Student: The target is a DUF4258 domain-containing protein from Campylobacterales: MKYKLTGHAIDVMTSRGITIEWIERAVESPSFHTSISDFEEHFFKTIEEVSNWCLKVVVNPTSMKIVTAYFDRNMRKKGCKDEN

The starting antibody Fv is: VH: EVQLQESGPSLVKPSQTLSLTCSVTGDSDGAFPLSWIRKFPGNKLEYMGYIIAIGPSFYHPSLKSRISITRDTSKNQHYLQLSSVTTEDTATYYCANSMIAYWGEGTLVTVSA VL: DIVLTQSPATLSVTPGDSVSLSCRASQSISYGLHWYQQKSHESPRLLIKYDFTRYSGIPSRFSGSGSGTDFTLSINSVETEDFGMYFCQQIYIPSRTFGGGTKLEIK

Folding the sequences together gives this model.
Amino acid sequence: MKYKLTGHAIDVMTSRGITIEWIERAVESPSFHTSISDFEEHFFKTIEEVSNWCLKVVVNPTSMKIVTAYFDRNMRKKGCKDEN
Amino acid sequence: EVQLQESGPSLVKPSQTLSLTCSVTGDSDGAFPLSWIRKFPGNKLEYMGYIIAIGPSFYHPSLKSRISITRDTSKNQHYLQLSSVTTEDTATYYCANSMIAYWGEGTLVTVSA
Amino acid sequence: DIVLTQSPATLSVTPGDSVSLSCRASQSISYGLHWYQQKSHESPRLLIKYDFTRYSGIPSRFSGSGSGTDFTLSINSVETEDFGMYFCQQIYIPSRTFGGGTKLEIK
């Protein structure tokens, strides 16, 4: 994975039940992703092991760091895909 | 600060359902997994699964057909149910919070005819 | 699933000795290893999180090292309070598997 995890970010994601392999999966093979700005990009991945919940991973592509991750209930309802 | 305490029967007969409660006191609003772990005779630890406030539960695949982890947010209580128990389910059962940094005292459950 | 193999199963030492406990993973894990101590009649205590980060209040004689598949818990100058069981745990995938443990006992 080309993005780095900080100790704080790992603590936050672990408290949300998110494992490191799911984060790697989402950024390396996303279901879809969207660039918000030079400092924020969102990756979304359906995670089959947990009933196809949609994992959202937020990165800063300028610093190459994982910012946060969480399961997005609204995106799960949308099938973990971008809806304009 | 979070405090965890397991409670439930210490003796369960084979084929019955083992039911345990984890009572949480202190700041339980944190979005961290509440996990169940058991320690077998012979000092083997098994991670059983977790529940979180928002998101999916996870169960270890070897237990998935027999395990349920639920909660009652109004009581700050979490529940473990393990169905169709055998003597191989005899263990000390722990509940633990995020990062497995805070563990309850553990409760020994013996499965015996 | 990820298998964690701890070695040795038992380590007999004299207080003051420095020791290393091994945990080997069946596949590469990054930032995904915790170390615990469990003394008789106590609940496990988190020592090291995320491979090498000492948990709050853990004495500096405990340190974690390694990466990939090979991880080590080091105890510099073992004290009498350190005897007990030591477990590694992977948190890289959701099964969060524990190793079989190493017993640290007085020689």
């Amino acid at each position: 994975m080309k993005y780095k995890l900080t100790g704080h970010a790992i603590d936050v994601m672990t408290s949300r039940g998110i494992t490191i392999e799911w984060i790697e999966r989402a950024v390396e093979s996303p279901s879809f992703h969207t660039s918000i700005s030079d400092f924020e990009e969102h990756f979304f991945k359906t995670i089959e092991e947990v009933s196809n919940w949609c994992l959202k991973v937020v990165v800063n592509p300028t610093s190459m760091k994982i910012v946060t991750a969480y399961f997005d209930r609204n995106m799960r309802k949308k099938g973990c895909k971008d809806e304009n | 600060e979070v405090q965890l305490q397991e409670s439930g029967p210490s003796l369960v007969k084979p084929s019955q359902t083992l039911s345990l409660t984890c009572s949480v006191t202190g700041d339980s609003d944190g979005a961290f997994p509440l996990s169940w772990i058991r320690k077998f005779p012979g000092n083997k630890l098994e991670y059983m699964g977790y529940i979180i406030a928002i998101g999916p539960s996870f169960y270890h695949p070897s237990l998935k057909s027999r395990i349920s982890i639920t909660r009652d947010t109004s009581k700050n209580q979490h529940y473990l149910q393990l169905s169709s128990v055998t003597t191989e389910d005899t263990a000390t059962y722990y509940c633990a919070n995020s990062m497995i940094a805070y563990w309850g005292e553990g409760t020994l459950v013996t499965v015996s005819a | 699933d990820i298998v964690l193999t701890q070695s040795p199963a038992t380590l007999s030492v004299t207080p003051g000795d420095s020791v290393s406990l091994s945990c080997r993973a069946s596949q590469s894990i990054s930032y995904g290893l915790h170390w615990y101590q469990q003394k008789s009649h106590e609940s496990p205590r988190l020592l090291i999180k995320y491979d090498f980060t000492r948990y709050s209040g853990i004495p500096s004689r405990f340190s974690g090292s390694g990466s990939g598949t090979d991880f080590t818990l080091s105890i510099n100058s073992v004290e009498t309070e350190d005897f007990g069981m030591y477990f590694c745990q992977q948190i890289y995938i959701p099964s969060r598997t524990f190793g079989g443990g190493t017993k640290l006992e007085i020689k």

Where do they meet?

Tutor: Mainly at the target's helical residues Ile10, Asp11, Thr14, Ser15 and Ile20 to Glu24, plus nearby Gly17, Val50, Trp53 and Phe71. Numbering is sequential along each chain, and residues without VH or VL belong to the target. Every structure and outcome here is computed, not measured.

Student: Take VH G55S + VL Y92D. VH Gly55 grazes Trp53, while VL Tyr92 lies against Ile20, Glu21 and Glu24, hydrogen-bonding to each. Would I regret ordering it?

Tutor: Probably; predicted binding gets far worse, and no reliable complex emerges. An aspartate may be repelled by the two glutamates, though either swap could be responsible.

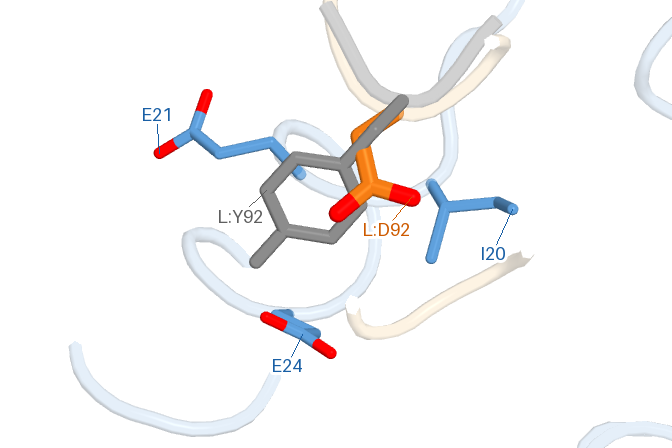
VL Y92D laid onto the earlier pose near Ile20, Glu21 and Glu24, with the old side chain gray, the new one orange and target residues blue. Dashes in these pictures mark polar contacts in a single prediction; a bond that most other predictions lack is treated as absent in the text.

Student: I'm thinking about VH P33A + A101I. VH Pro33 rests on Ser15, and VH Ala101 has no lasting contact. Worth it?

Tutor: Probably, yes. A gain is predicted, making this the running best. Neither new residue touches much, but VH Ile52 reaches Phe71, VH Ile54 reaches Arg73 and VH Met99 reaches Ser15. The loops may settle differently.

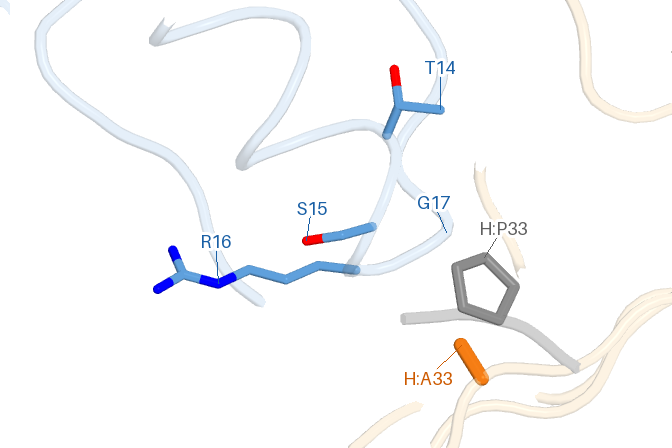
VH P33A beside Thr14, Ser15, Arg16 and Gly17.

Student: VH Pro56, in CDR-H2, sits against Val50, Trp53 and Phe71. Is P56W deleterious?

Tutor: No, it is predicted to be about neutral, so the running best stands. The tryptophan touches Val50 and Ser51, while VH Ile54 picks up Trp53. The contacts seem merely redistributed.

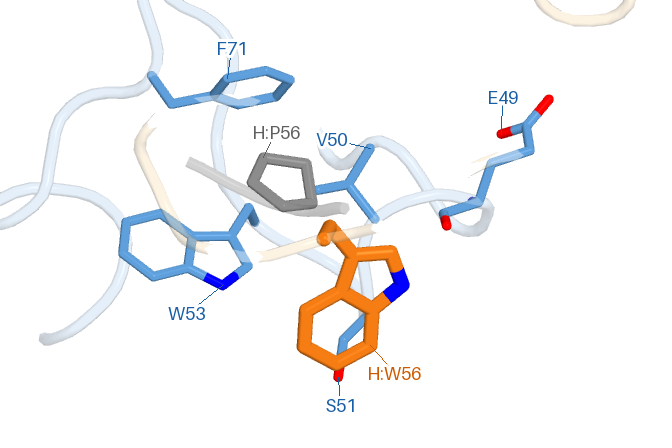
VH P56W among Val50, Ser51, Trp53 and Phe71.

Student: VH Ile52 touches Arg16 and Phe71. Is the I52F variant going to bind worse?

Tutor: No, about equally in the model, and it isn't kept. The ring adds Gly17, Trp22 and Val50, but VH Pro56 loses Phe71 and VH Ile54 loses Arg73, perhaps cancelling the benefit.

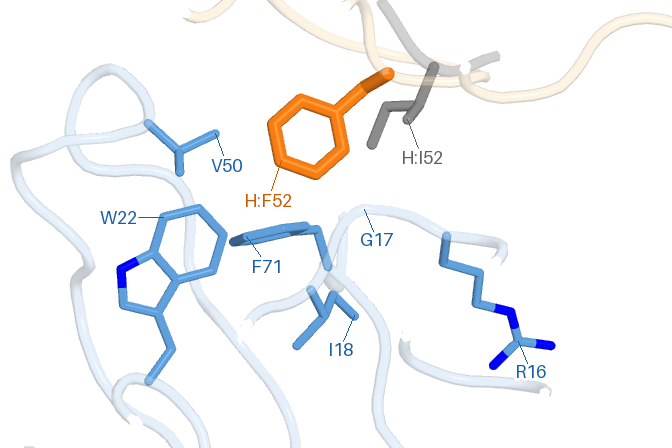
VH I52F among Arg16, Gly17, Trp22, Val50 and Phe71.

Student: VH Tyr50 hydrogen-bonds to Gly17's backbone. VL Tyr50 covers Ile10 and hydrogen-bonds to Asp11. With VH Y50G + VL Y50G, do we lose affinity?

Tutor: Yes, predicted affinity falls steeply. Neither glycine holds a contact. Losing both rings and their hydroxyls is the likely cause, though their shares can't be separated.

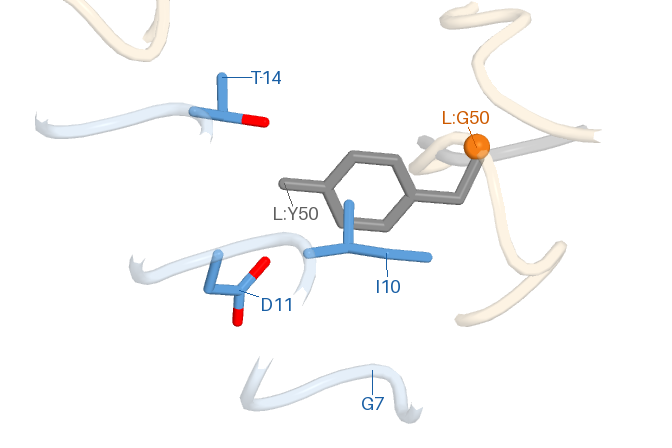
VL Y50G near Ile10, Asp11 and Thr14.

Student: VH Gly55 skims Trp53 and Phe71, and VL Pro94 nestles against Thr19 and Trp22. Does VH G55D + VL P94W reduce binding?

Tutor: Yes, the predicted drop is large. The aspartate only brushes Trp53, and the tryptophan only Thr19. The big ring may not fit where proline did, or a charge may suit the aromatic patch poorly.

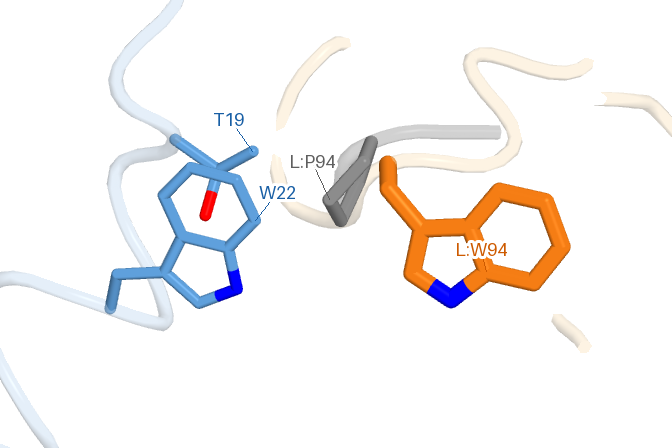
VL P94W beside Thr19 and Trp22.

Student: VL Gly32 just brushes Ile20. Would I regret ordering G32P?

Tutor: Probably; modelled binding gets much worse. The proline makes no lasting contact, and neighbouring contacts shift. So small a lost contact hardly explains this; proline may distort CDR-L1.

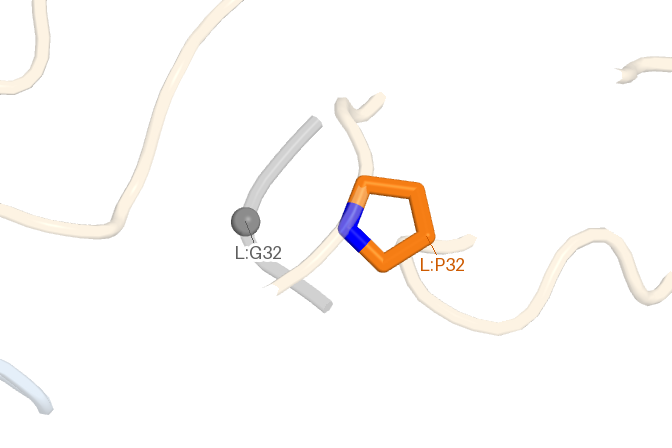
VL G32P with the old binder laid onto the new pose and no target residue close enough to draw.

Student: Consider VH P56D + VL K49L. VH Pro56 meets Val50, Trp53 and Phe71, and framework VL Lys49 forms a salt bridge with Asp11. Worth it?

Tutor: Not for binding; little change is expected, and the running best stays. The aspartate keeps Val50 and hydrogen-bonds to Ser51, while the leucine grazes Ile10 and Thr14. The salt bridge is either dispensable or compensated for.

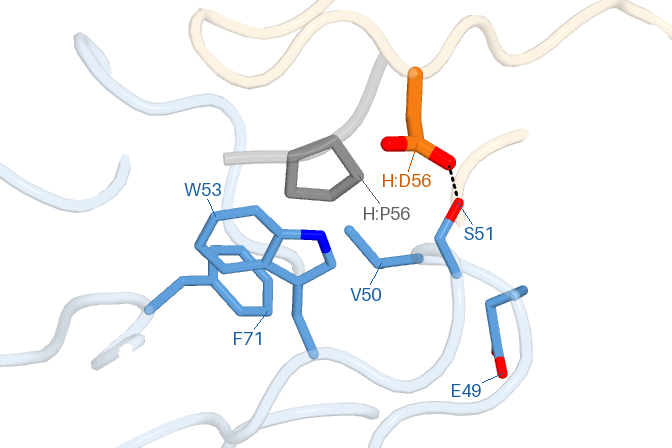
VH P56D near Val50, Ser51, Trp53 and Phe71.

Student: Back to VH Gly55, at the edge of Trp53 and Phe71. Is G55M deleterious?

Tutor: No, it is computed to be roughly neutral, and isn't carried forward. Methionine reaches Gly17, Trp22, Val50 and Phe71, but VH Ile52 loses Phe71 and VH Tyr50 stops packing against Gly17. It seems to displace its neighbours.

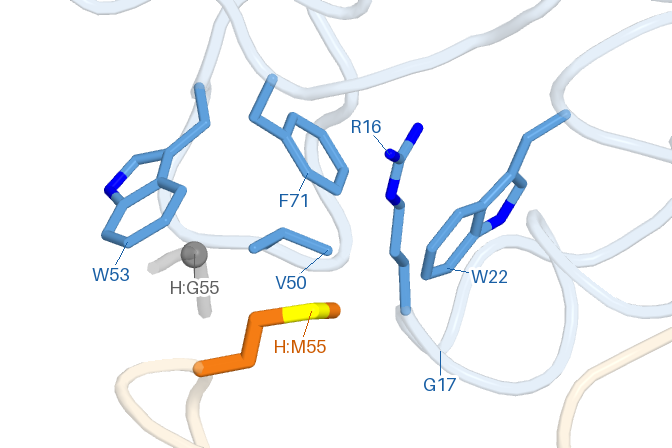
VH G55M among Gly17, Trp22, Val50 and Phe71.

Student: VL Tyr31 lies on Leu5 and Ile10, and VL Tyr92 spans Ile20, Glu21 and Glu24. Will VL Y31D + Y92R bind worse?

Tutor: Yes, worse by prediction. The arginine keeps Ile20 and the Glu21 backbone bond, and forms a salt bridge with Glu24, but the aspartate leaves Leu5 and Ile10. The new charge pair apparently can't make up for two lost rings.

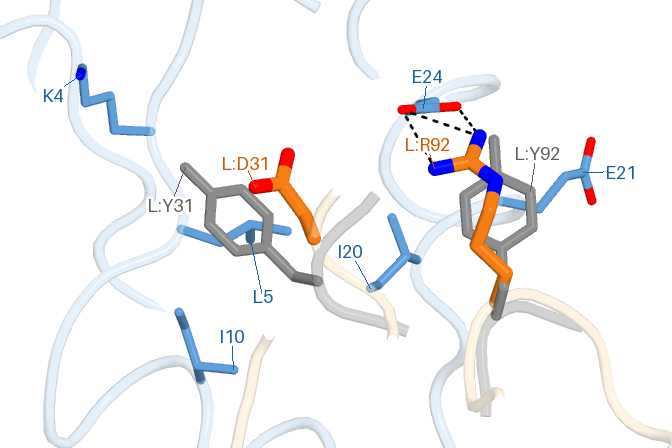
VL Y92R and Y31D near Leu5, Ile10, Ile20, Glu21 and Glu24.

Student: VH Pro56 still contacts Val50, Trp53 and Phe71. If we make P56V, do we lose affinity?

Tutor: No, we are predicted to gain it, and this becomes the running best. Valine touches only Val50, while VH Ile54 takes up both Trp53 and Phe71. A compact, nonpolar replacement may let the loop seat better than tryptophan or aspartate does.

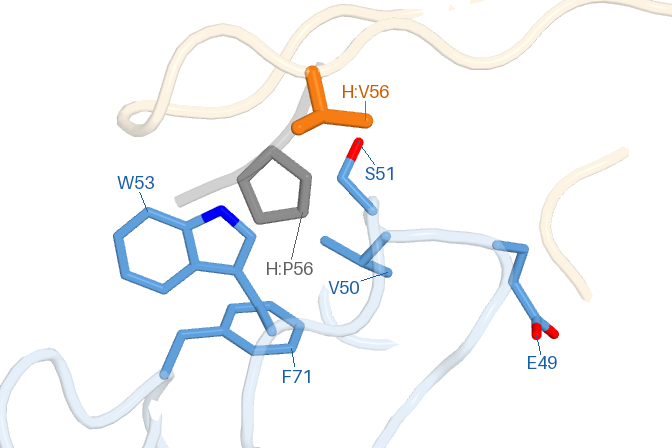
VH P56V near Val50, Trp53 and Phe71.

Student: VL Tyr92 lies along Ile20, Glu21 and Glu24, bonding to Glu21's backbone and to Glu24. Does Y92P reduce binding?

Tutor: Yes, sharply in the model. Proline only skims Thr19 and Ile20, and VL Ile91 and VL Ile93 lose contacts too. With no aromatic ring, hydroxyl or backbone NH, it probably loosens this stretch of CDR-L3.

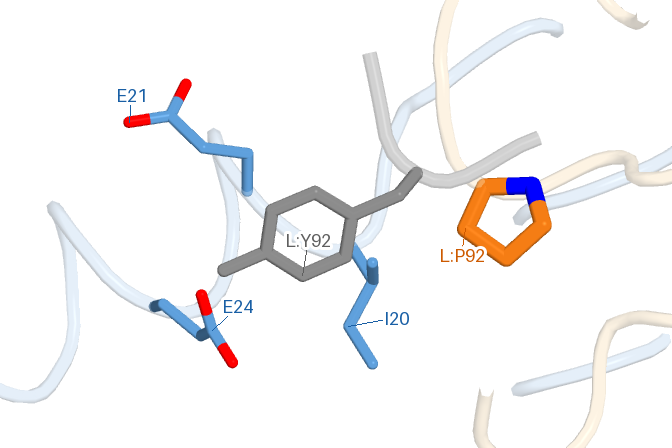
VL Y92P beside Ile20, Glu21 and Glu24.

Student: VH Ile52 touches Gly17 and Phe71. VL Tyr50 covers Ile10 and hydrogen-bonds to Asp11 and Thr14. Would I regret ordering VH I52V + VL Y50R?

Tutor: Probably; predicted binding is far worse. The shorter valine loses Phe71. The arginine holds Ile10 and Thr14 and reaches Ile20, but misses Asp11 despite their opposite charges. Either loss could matter.

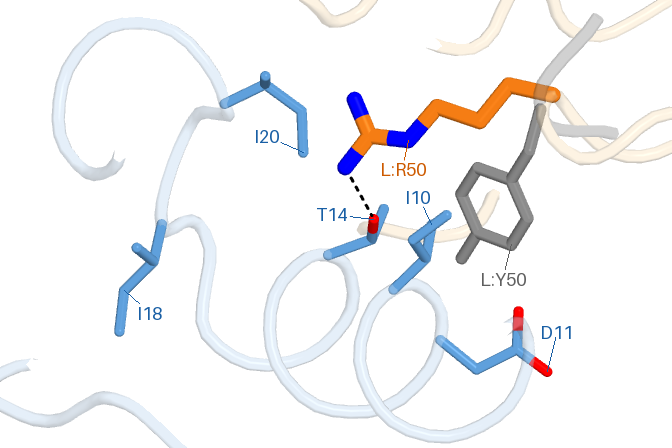
VL Y50R among Ile10, Asp11, Thr14 and Ile20.

Student: How about VH F58L + VL S30R? VH Phe58 leans on Trp22 and Val50, and VL Ser30 hardly touches Ile20 and Glu24. Worth it?

Tutor: Probably, yes. Binding is predicted to improve, so this is now the running best. Leucine keeps Trp22 and trades Val50 for Glu49, while arginine hydrogen-bonds to Met1's backbone. Its long reach may extend the interface, though this step can't assign credit.

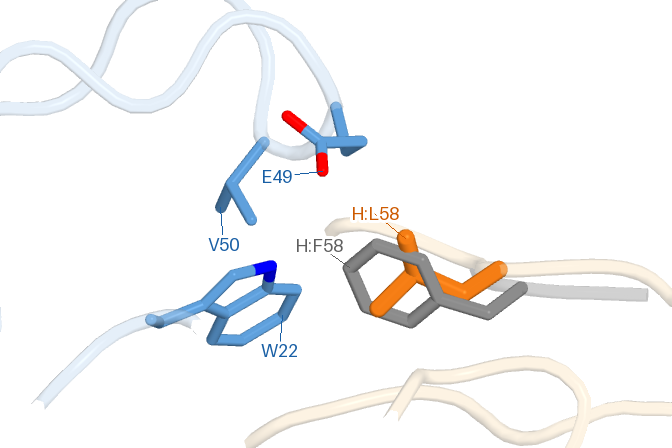
VH F58L beside Trp22, Glu49 and Val50.

Student: VH Ala31 grazes Ser15. VL Tyr31 touches Leu5, Ile10 and Ile20 and hydrogen-bonds to Leu5's backbone. Is VH A31D + VL Y31I deleterious?

Tutor: Yes, it is predicted to be. Isoleucine keeps Ile10 and Ile20 but loses Leu5, probably for lack of reach and a hydroxyl. The aspartate merely brushes Ser15 and Arg16, and VH Ser98 loses its bond to Ser15's backbone. Both swaps may contribute.

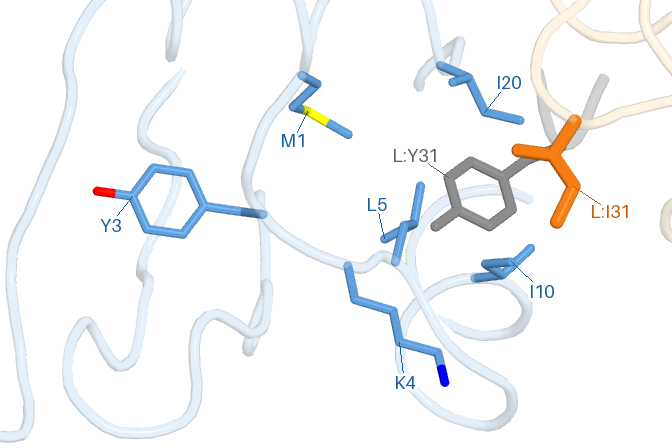
VL Y31I near Leu5, Ile10 and Ile20.

Student: Which design is best overall?

Tutor: The one with VH P33A + A101I + P56V + F58L and VL S30R, predicted to bind far better than the start, with a confidently modelled interface: VH: EVQLQESGPSLVKPSQTLSLTCSVTGDSDGAFALSWIRKFPGNKLEYMGYIIAIGVSLYHPSLKSRISITRDTSKNQHYLQLSSVTTEDTATYYCANSMIIYWGEGTLVTVSA VL: DIVLTQSPATLSVTPGDSVSLSCRASQSIRYGLHWYQQKSHESPRLLIKYDFTRYSGIPSRFSGSGSGTDFTLSINSVETEDFGMYFCQQIYIPSRTFGGGTKLEIK

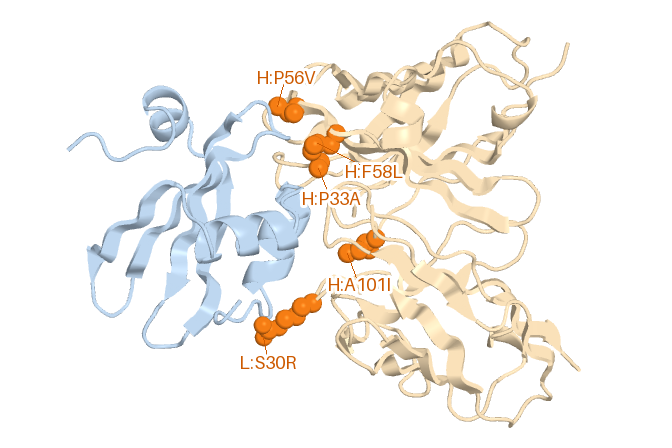
The final complex, target pale blue and binder pale orange, with side chains that differ from the start as orange spheres.

Student: So what does this target want?

Tutor: The predictions favor tyrosines that both pack and hydrogen-bond: VL Tyr92 at Ile20, Glu21 and Glu24, VL Tyr50 at Ile10, Asp11 and Thr14, VL Tyr31 at Leu5, and VH Tyr50 at Gly17. Only VL Tyr92 is tested alone, and only against proline.

The patch of Trp22, Val50, Trp53 and Phe71 suits medium-sized aliphatic side chains, as in VH Ile52, Ile54, Val56 and Leu58; extra bulk in that loop brings no predicted gain. VH Ala33 and VL Arg30, each introduced with another swap, bond to the backbones of Ser15 and Met1.

The predictions favor keeping VL Gly32 and, less certainly, VL Pro94. Avoid proline at VL 32 or 92, and avoid trading those tyrosines for charged residues, even when the charge looks complementary.